Edits to a helical minibinder against a Kutzneria DUF1963 protein

A tryptophan sits in one of the loops of the target, a DUF1963 domain-containing protein from Kutzneria, at a site that mixes nonpolar and acidic side chains. The binder is an 88-residue helical protein. All structures and binding effects here are computed, not measured, and may be mistaken.

Target sequence: MLRPVTTLMMYAGAADAGSTSTRTGGLPLLPADAEWPICGDCEGPQQFLAHVPLPDGPALAVFMCANDPGMCDAWKAGSGANAVVFTGHKTPLAAPEKGVTGLDDVTAITLRPTDIAYDYPLPGEDVLGQFGGEPMWIQDPETPDCPECGTVMGFVLQLEPHSSINFGAGAGYVFCCRPCERGEFLFQC

Starting binder: SAREFLKAAFYFLADRLANASPEEQRREARILRREKRRLRRENGSGRRDPRIFQALQRYFFLRLYEGRFSRGELEDRIERIYEKQFPD

The predicted pose of the binder on its target:
């Protein structure tokens, strides 16, 4: 039986805030006229979490509302309190002046393929997540369907707490539908 | 009821963590995450009230920002989270 390869996301030091490589923190690479995502619960700007290049494609900009912890449904896919945006742009969009819009650190991430299943406890504190493969669900599985075409969305990555990302001591999960250019975010704890 | 149990659990955790150092809070969060995962595996029939897990998610998200809140502010947010999760 062939086992799936897990690709670990490894802490790789600091990154530039506008880097086109995989990172958490910094600024999203979006056109200057793009609207910064707004939380459907509190109407404040969402916190930018990650820039995630996809193989042979665009990148994802991942956001989650952090303005009112516990009150905005930032954990819930489709709630309007998080966002996953496809982008091909290469320069950063400046953050709004109000709200919790970014992370304390800008963290570079490198990918390391392994032949070991992704499971807890993680093999090291420098493991910040996994790219591709299958989610390691903390609670019941919650893979979303694409809201546009209805197909099961593809798993992109699972992100572990680090820096000022905490997910309630849990993990964040990013999914996308490449044909529809739709993305979804959720976290479990 | 599950509502009353969850609310009592929130206040119990608030009491335990209010005077804990940041390191102790992180340790307790890791222990509780492990226990929740274990209970999910043991009770994986899907018969658990999903509102309990949503409320615990909101609670732990709030608790990881505890250094930003006084005890009174934390208790107010717990009440508001409870009201949102269990409106009846």
């Amino acid at each position: 039986m062939l086992r799936p390869v897990t690709t670990l996301m490894m802490y790789a030091g600091a990154a530039d805030a506008g880097s086109t490589s995989t990172r958490t923190g910094g600024l999203p690479l979006l056109p200057a006229d793009a609207e910064w995502p707004i939380c459907g619960d509190c109407e404040g700007p969402q916190q930018f979490l990650a820039h995630v290049p996809l193989p042979d494609g665009p990148a994802l900009a991942v956001f989650m509302c952090a303005n009112d912890p516990g009150m905005c449904d930032a954990w819930k896919a489709g709630s309007g309190a998080n966002a996953v945006v496809f982008t091909g742009h290469k320069t950063p969009l400046a953050a709004p002046e109000k709200g919790v819009t970014g992370l304390d650190d800008v963290t570079a991430i490198t990918l390391r393929p392994t032949d070991i299943a992704y499971d807890y406890p993680l093999p090291g504190e420098d493991v910040l997540g996994q790219f591709g493969g299958e989610p390691m669900w903390i609670q019941d599985p919650e893979t979303p369907d694409c809201p546009e075409c209805g197909t099961v969305m593809g798993f992109v990555l699972q992100l572990e707490p680090h820096s000022s990302i905490n997910f309630g001591a849990g993990a964040g999960y990013v999914f996308c539908c490449r044909p529809c250019e739709r993305g979804e975010f959720l976290f479990q704890c | 009821s599950a509502r009353e149990f969850l609310k009592a659990a929130f206040y119990f955790l608030a009491d335990r963590l209010a005077n804990a150092s940041p390191e102790e809070q992180r340790r307790e969060a890791r222990i509780l995450r492990r226990e929740k995962r274990r209970l999910r595996r043991e009770n994986g029939s899907g018969r658990r009230d999903p509102r309990i897990f949503q409320a615990l998610q909101r609670y732990f998200f709030l608790r990881l920002y505890e250094g930003r809140f006084s005890r009174g502010e934390l208790e107010d947010r717990i009440e508001r989270i409870y009201e949102k999760q269990f409106p009846d």

Each trial edits the best binder so far, called the current lead, and is compared with it.

Trial 1. The edits p.Phe61Leu and p.Arg77Met replace a helix 3 ring lying against target Met64, Pro69, Asn166 and Phe187, and a helix 4 arginine paired with target Asp68. Together they are predicted to be harmful. No reliable binding arrangement emerges, and either the lost ring or the lost charge could be responsible.

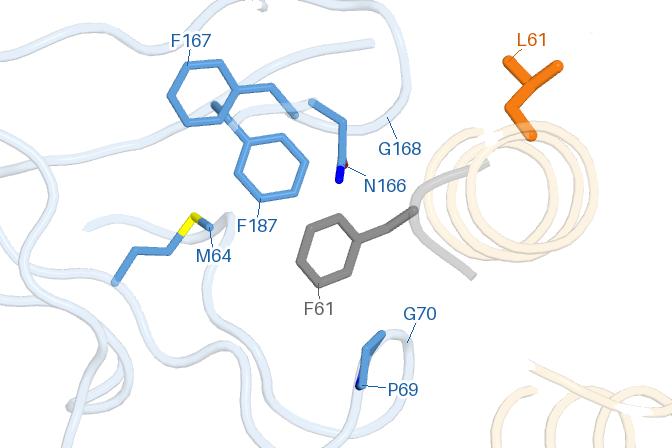
Overlay of p.Phe61Leu near target Pro69, Asn166 and Phe187, with the old side chain gray, the new orange and target residues blue. Dashes in these pictures mark polar contacts in a single prediction; the text counts only contacts that most of the models share.

Trial 2. This trial combines p.Arg34Asn, p.Arg58Trp and p.Leu64Arg. Arg34, in helix 2, has no stable partner. In helix 3, Arg58 bonds to the backbone of target Gly70 and Met71 and pairs with Asp73, while Leu64 rests on target Asn166, Gly168 and Ala169. The set is expected to enhance affinity greatly and becomes the current lead. The binder repositions, with Asn34 against target Pro121, Trp58 against target Trp75, Phe187 and Cys189, and Arg64 hydrogen-bonded to the target backbone from Ser163 to Ile165. A broad indole plausibly suits the aromatic patch, and arginine the loop's carbonyls, but their contributions cannot be separated.

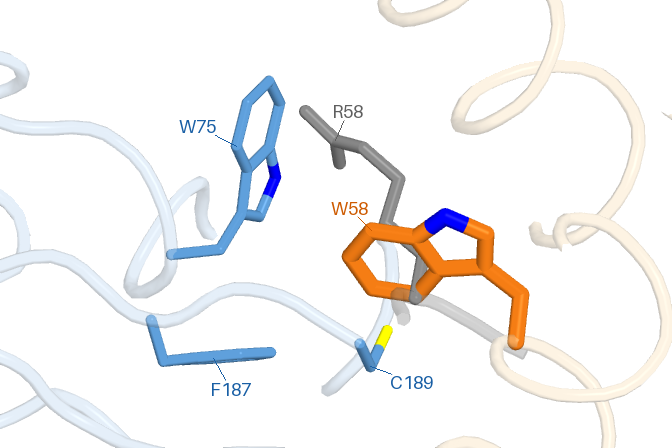
Overlay of p.Arg58Trp beside target Trp75, Phe187 and Cys189.

Trial 3. Here p.Arg40Gln accompanies p.Phe61Gln. Arg40, in helix 2, bonds to the backbone of target Ile138 and Gln139 and pairs with Asp140; Phe61 lies against target Pro69, Asn166, Gly168 and Phe187. The pair is predicted to be strongly deleterious. Gln40 forms no salt bridge, Gln61 retains only target Asn166, and binder Trp58 leaves its patch as the binder shifts. Lost charge and lost packing may both matter.

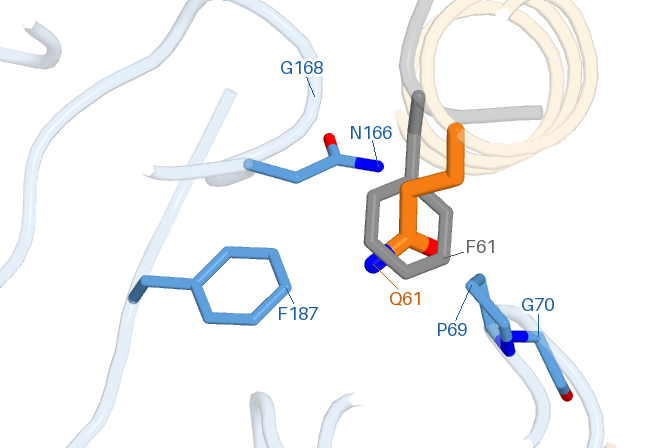
The edit p.Phe61Gln near target Pro69, Asn166 and Phe187.

Trial 4. The edit p.Arg41Lys alters a helix 2 residue that pairs with target Asp119 and bonds to the Tyr120 backbone, while p.Phe69Glu replaces a loop ring resting on target Pro69. The result is computed to be unfavorable. Lys41 keeps the salt bridge without the backbone bond, Glu69 finds no lasting partner, and the shifted binder loses Trp58's aromatic contacts. An added negative charge may suit this acidic site poorly.

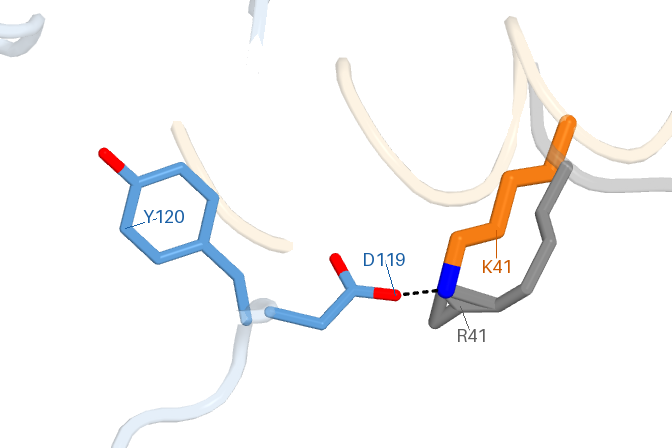
The edit p.Arg41Lys beside target Asp119 and Tyr120.

Trial 5. In helix 2, p.Lys36His replaces a lysine that touches target Ile138 and bonds to the backbone of Cys189. The edit is predicted to be beneficial and is carried forward. His36 keeps only the Ile138 contact, while binder Tyr65 gains a hydrogen bond to target Asn166. A compact ring may fit against isoleucine better than a flexible, charged chain.

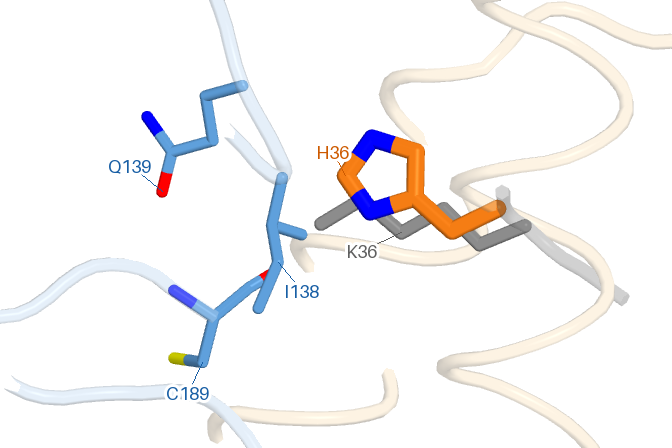
The edit p.Lys36His near target Ile138, Gln139 and Cys189.

Trial 6. The edit p.Gln54Glu turns an amide into an acid where helix 3 meets target Gln139 and Cys189. It is expected to reduce affinity sharply. Glu54 holds neither contact, and the binder moves. Size hardly changes, so the likely causes are the loss of a hydrogen-bond donor and a negative charge near target Asp140.

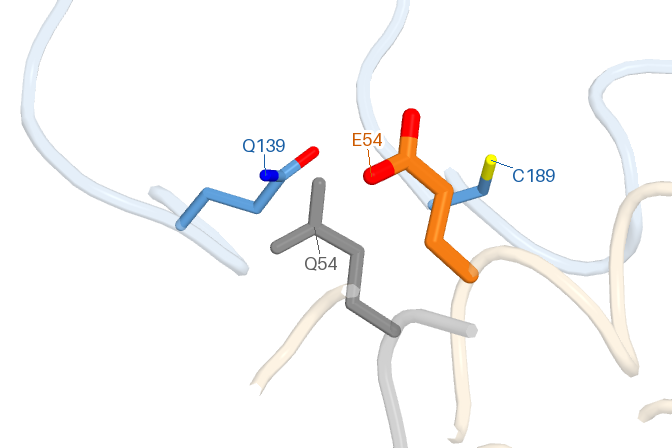
The edit p.Gln54Glu near target Gln139 and Cys189.

Trial 7. The edits are p.Arg33Gly and p.Arg64Pro. Arg33, in helix 2, lies on target Tyr120 and Ile138, pairs with Glu160 and bonds to the Ala169 backbone; Arg64 rests on target Asn166. The combination is computed to be highly unfavorable. Both replacements merely graze the target. Besides removing long, charged side chains, glycine and proline may destabilize their helices.

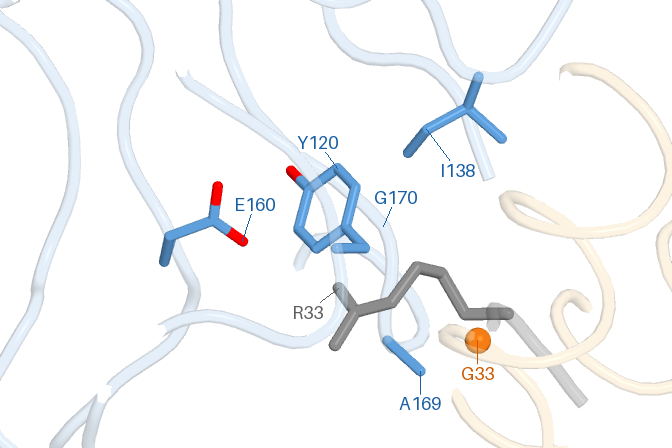
The edit p.Arg33Gly near target Tyr120, Ile138, Glu160 and Ala169.

Trial 8. This trial joins p.Arg41Lys, p.Arg51Ala and p.Phe61Gln. Arg41 pairs with target Asp119, Arg51 in helix 3 has no regular partner, and Phe61 contacts target Pro69, Asn166 and Phe187. The set is predicted to be very harmful. The binder cannot be placed with confidence, so contacts offer no explanation.

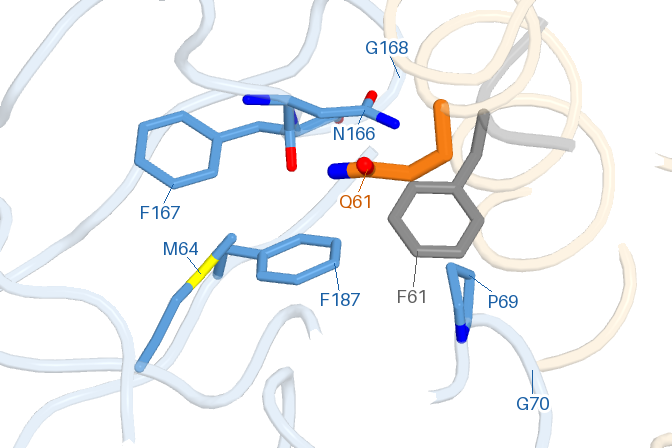
Overlay of p.Phe61Gln near target Pro69, Asn166 and Phe187.

Trial 9. The edit p.Leu39Ala shortens a helix 2 residue with no stable target contact, and p.Leu62Phe enlarges a helix 3 residue that just brushes target Pro69. The pair is predicted to be helpful and becomes the current lead. Ala39 stays off the interface, while Phe62 settles on target Gly70. Glycine leaves its backbone exposed to a flat ring, which may explain the gain, although an indirect effect of Ala39 remains possible.

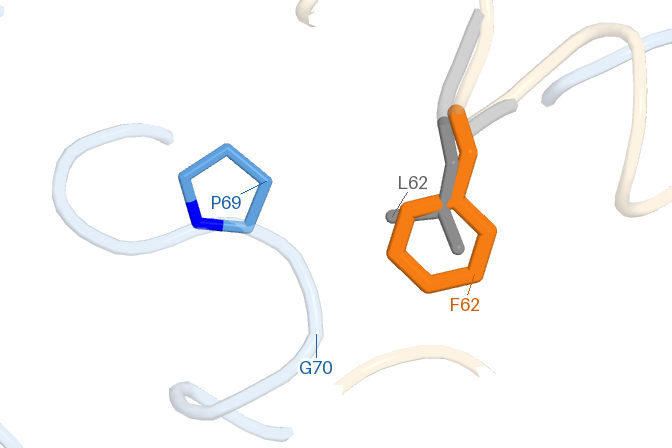
The edit p.Leu62Phe beside target Pro69 and Gly70.

Trial 10. Here p.Arg40Asn, p.Ser45Ala and p.Gln57His come together. Arg40 touches target Gln139 and pairs with Asp140, and Ser45 is an unengaged loop residue. Gln57, in helix 3, touches target Ala169 and Cys189 and bonds to the Ala169 backbone. A large reduction in affinity is expected. Asn40 loses the salt bridge, His57 keeps the packing without the hydrogen bond, and Ala45 remains unengaged. The missing polar links are plausible causes.

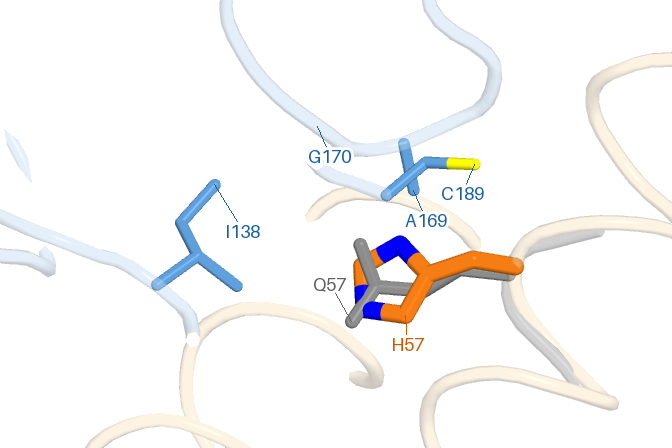
The edit p.Gln57His near target Ala169 and Cys189.

Trial 11. The edit p.Arg26Leu changes a helix 2 residue with no persistent target contact. It is predicted to be strongly deleterious. Leu26 reaches target Pro161 and Ala169, but the binder shifts, breaking the links from its Arg30 to target Glu125, His36 to target Ile138, and Gln54's hydrogen bond to target Gln139. The new nonpolar contact may draw the binder out of a better position.

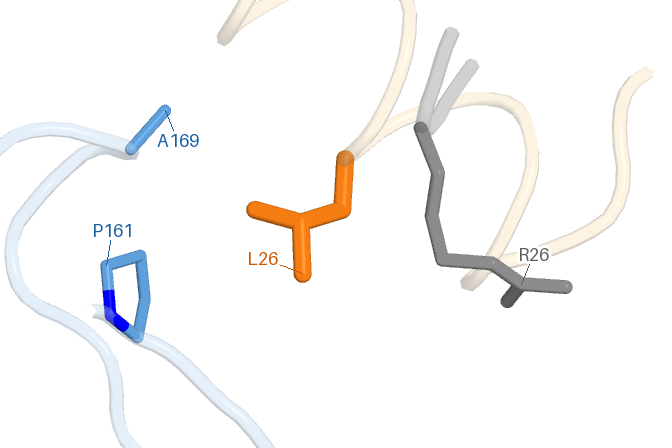
The edit p.Arg26Leu beside target Pro161 and Ala169.

Trial 12. Helix 3 receives p.Pro50Lys, p.Gln57His and p.Phe61Gln. Pro50 has no stable partner, Gln57 contacts target Ala169 and Cys189, and Phe61 contacts target Pro69, Asn166 and Phe187. The outcome is computed to be very unfavorable. Lys50 scarcely reaches the target, His57 moves to target Gly168, and Gln61 loses target Phe187. Binder Gln54 and Trp58 also lose partners, suggesting that the helix is poorly seated.

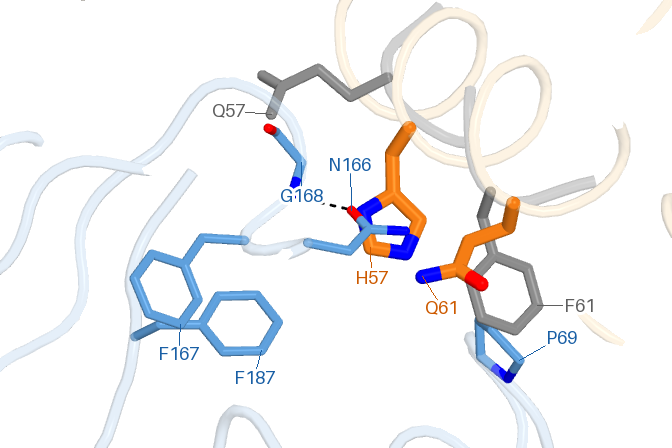
Overlay of p.Gln57His and p.Phe61Gln near target Asn166, Gly168 and Phe187.

Trial 13. The edits p.Gln57His and p.Phe61Gln now appear by themselves, replacing the amide at target Ala169 and the ring at target Phe187. They are predicted to be very harmful, so the previous loss does not require Lys50. His57 touches target Phe187 and Gln61 bonds to target Asn166, but these contacts apparently cannot offset a shift that parts binder Trp58 from target Trp75.

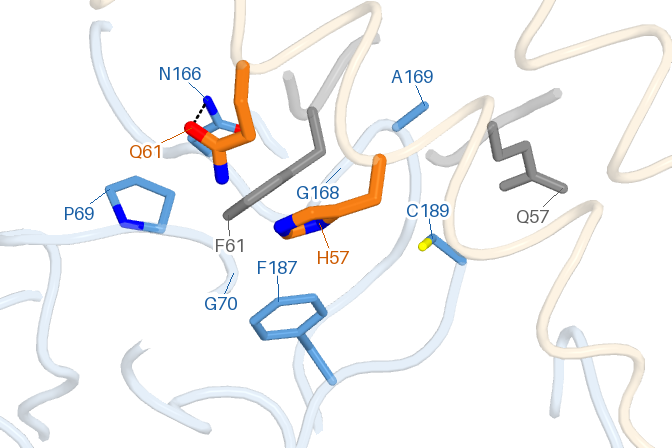
The edits p.Phe61Gln and p.Gln57His near target Pro69, Asn166 and Phe187.

Trial 14. This trial combines p.Arg40Asn, p.Gln57Asn and p.Phe61Lys, at residues contacting target Asp140, Ala169 and Phe187, respectively. It is expected to reduce affinity. Asn40 bonds to the target Gln139 backbone but forms no salt bridge, and Asn57 packs without its predecessor's hydrogen bond. Lys61 holds target Asn166 and Phe187 but not Pro69. Its long hydrocarbon stem may partly substitute for the ring.

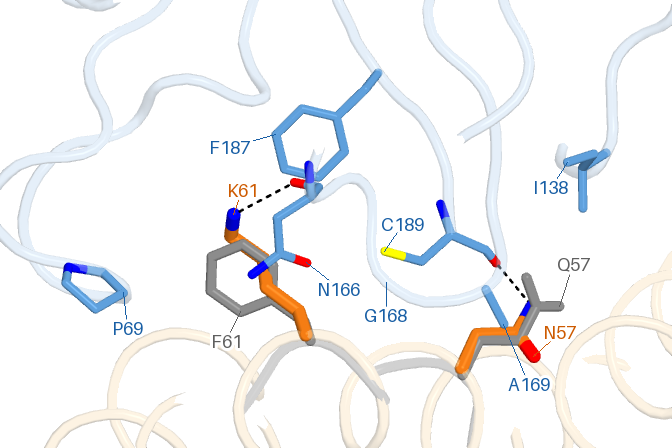
The edits p.Phe61Lys and p.Gln57Asn near target Asn166, Ala169 and Phe187.

Trial 15. On its own, p.Phe61Gln removes the ring among target Pro69, Asn166 and Phe187. The edit is predicted to be severely deleterious. Gln61 keeps Pro69 and hydrogen-bonds to Asn166 but loses Phe187, and the shift costs binder Arg33 its salt bridge to target Glu160. Aromatic packing here probably steadies the wider interface, and this edit could account for much of the loss in earlier trials containing it.

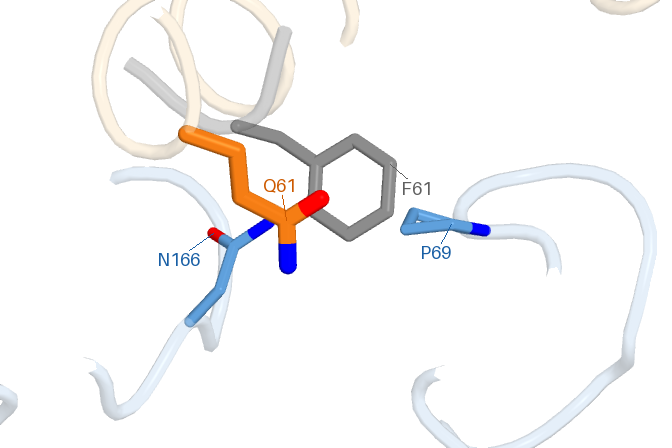
Overlay of p.Phe61Gln beside target Pro69 and Asn166.

Trial 16. Here p.Phe61Gln, at the ring touching target Phe187, is paired with p.Glu66Gly, at a helix 3 residue without a regular partner. The pair is computed to be highly unfavorable. No dependable complex is modelled; glycine may weaken the helix, but Gln61 alone could explain the loss.

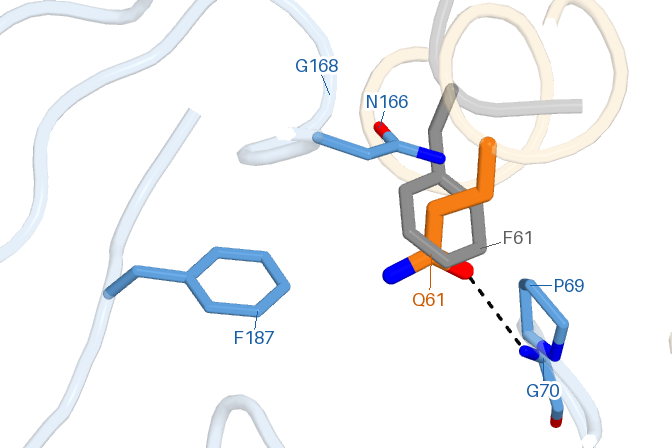
The edit p.Phe61Gln near target Pro69, Asn166 and Phe187.

Trial 17. The edits are p.Ala29Leu, p.Trp58Leu and p.Arg64Ile. Ala29, in helix 2, skims target Ala169; Trp58 lies against target Trp75, Phe187 and Cys189; and Arg64 bonds to the backbone of target Ser164 and Ile165. Affinity is expected to fall steeply. Leu29 rests on target Ala169, but Leu58 and Ile64 disengage as the binder moves. Leucine probably cannot span the aromatic patch, and isoleucine's side chain cannot donate hydrogen bonds.

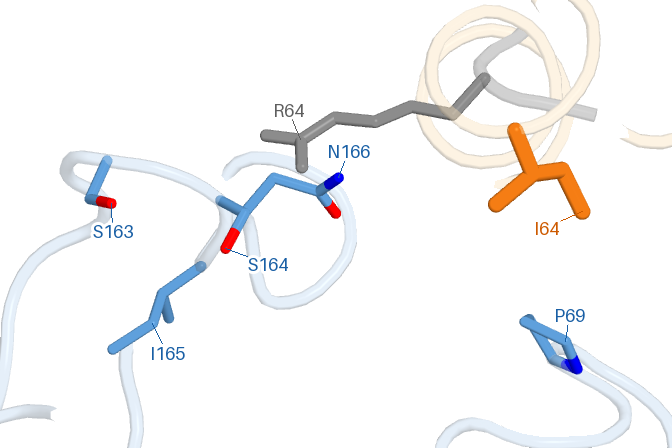
The edit p.Arg64Ile near target Ser164, Ile165 and Asn166.

The best design is the lead from trial 9, carrying p.Arg34Asn, p.Lys36His, p.Leu39Ala, p.Arg58Trp, p.Leu62Phe and p.Leu64Arg. Its interface is modelled with confidence, and it is predicted to bind far better than the starting binder.

Final binder: SAREFLKAAFYFLADRLANASPEEQRREARILRNEHRRARRENGSGRRDPRIFQALQWYFFFRRYEGRFSRGELEDRIERIYEKQFPD

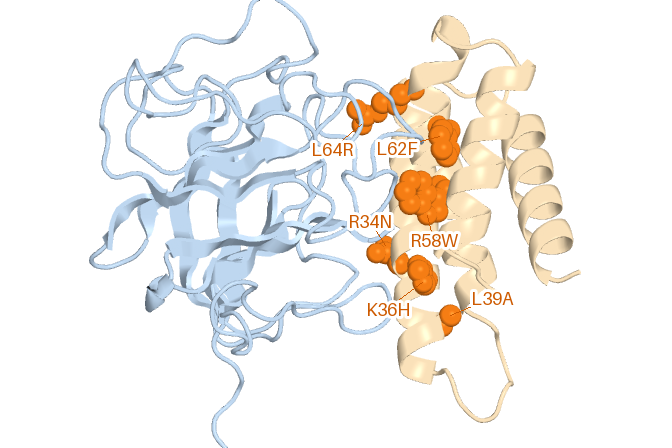
The final complex, with the target pale blue, the binder pale orange and side chains that differ from the start as orange spheres.

The predictions favor an aromatic core on binder helix 3: Phe61 against target Pro69, Asn166 and Phe187, Trp58 against target Trp75, Phe187 and Cys189, and Phe62 over target Gly70. Around it they favor hydrogen-bond donors, with Gln54 at target Gln139 and with Gln57 and Arg64 at the target's loop backbone. In helix 2, they favor histidine over lysine at position 36, beside target Ile138. Positive charges complete the interface, as binder arginines 30, 33, 40, 41, 77 and 80 meet target Glu125, Glu160, Asp140, Asp119, Asp68 and Asp73, respectively.

Single edits argue most directly against glutamine at binder position 61, an acid at 54 and leucine at 26. Combined edits suggest, less certainly, avoiding a smaller side chain at 58, neutral replacements for the contacting arginines, and glycine or proline within the binding helices.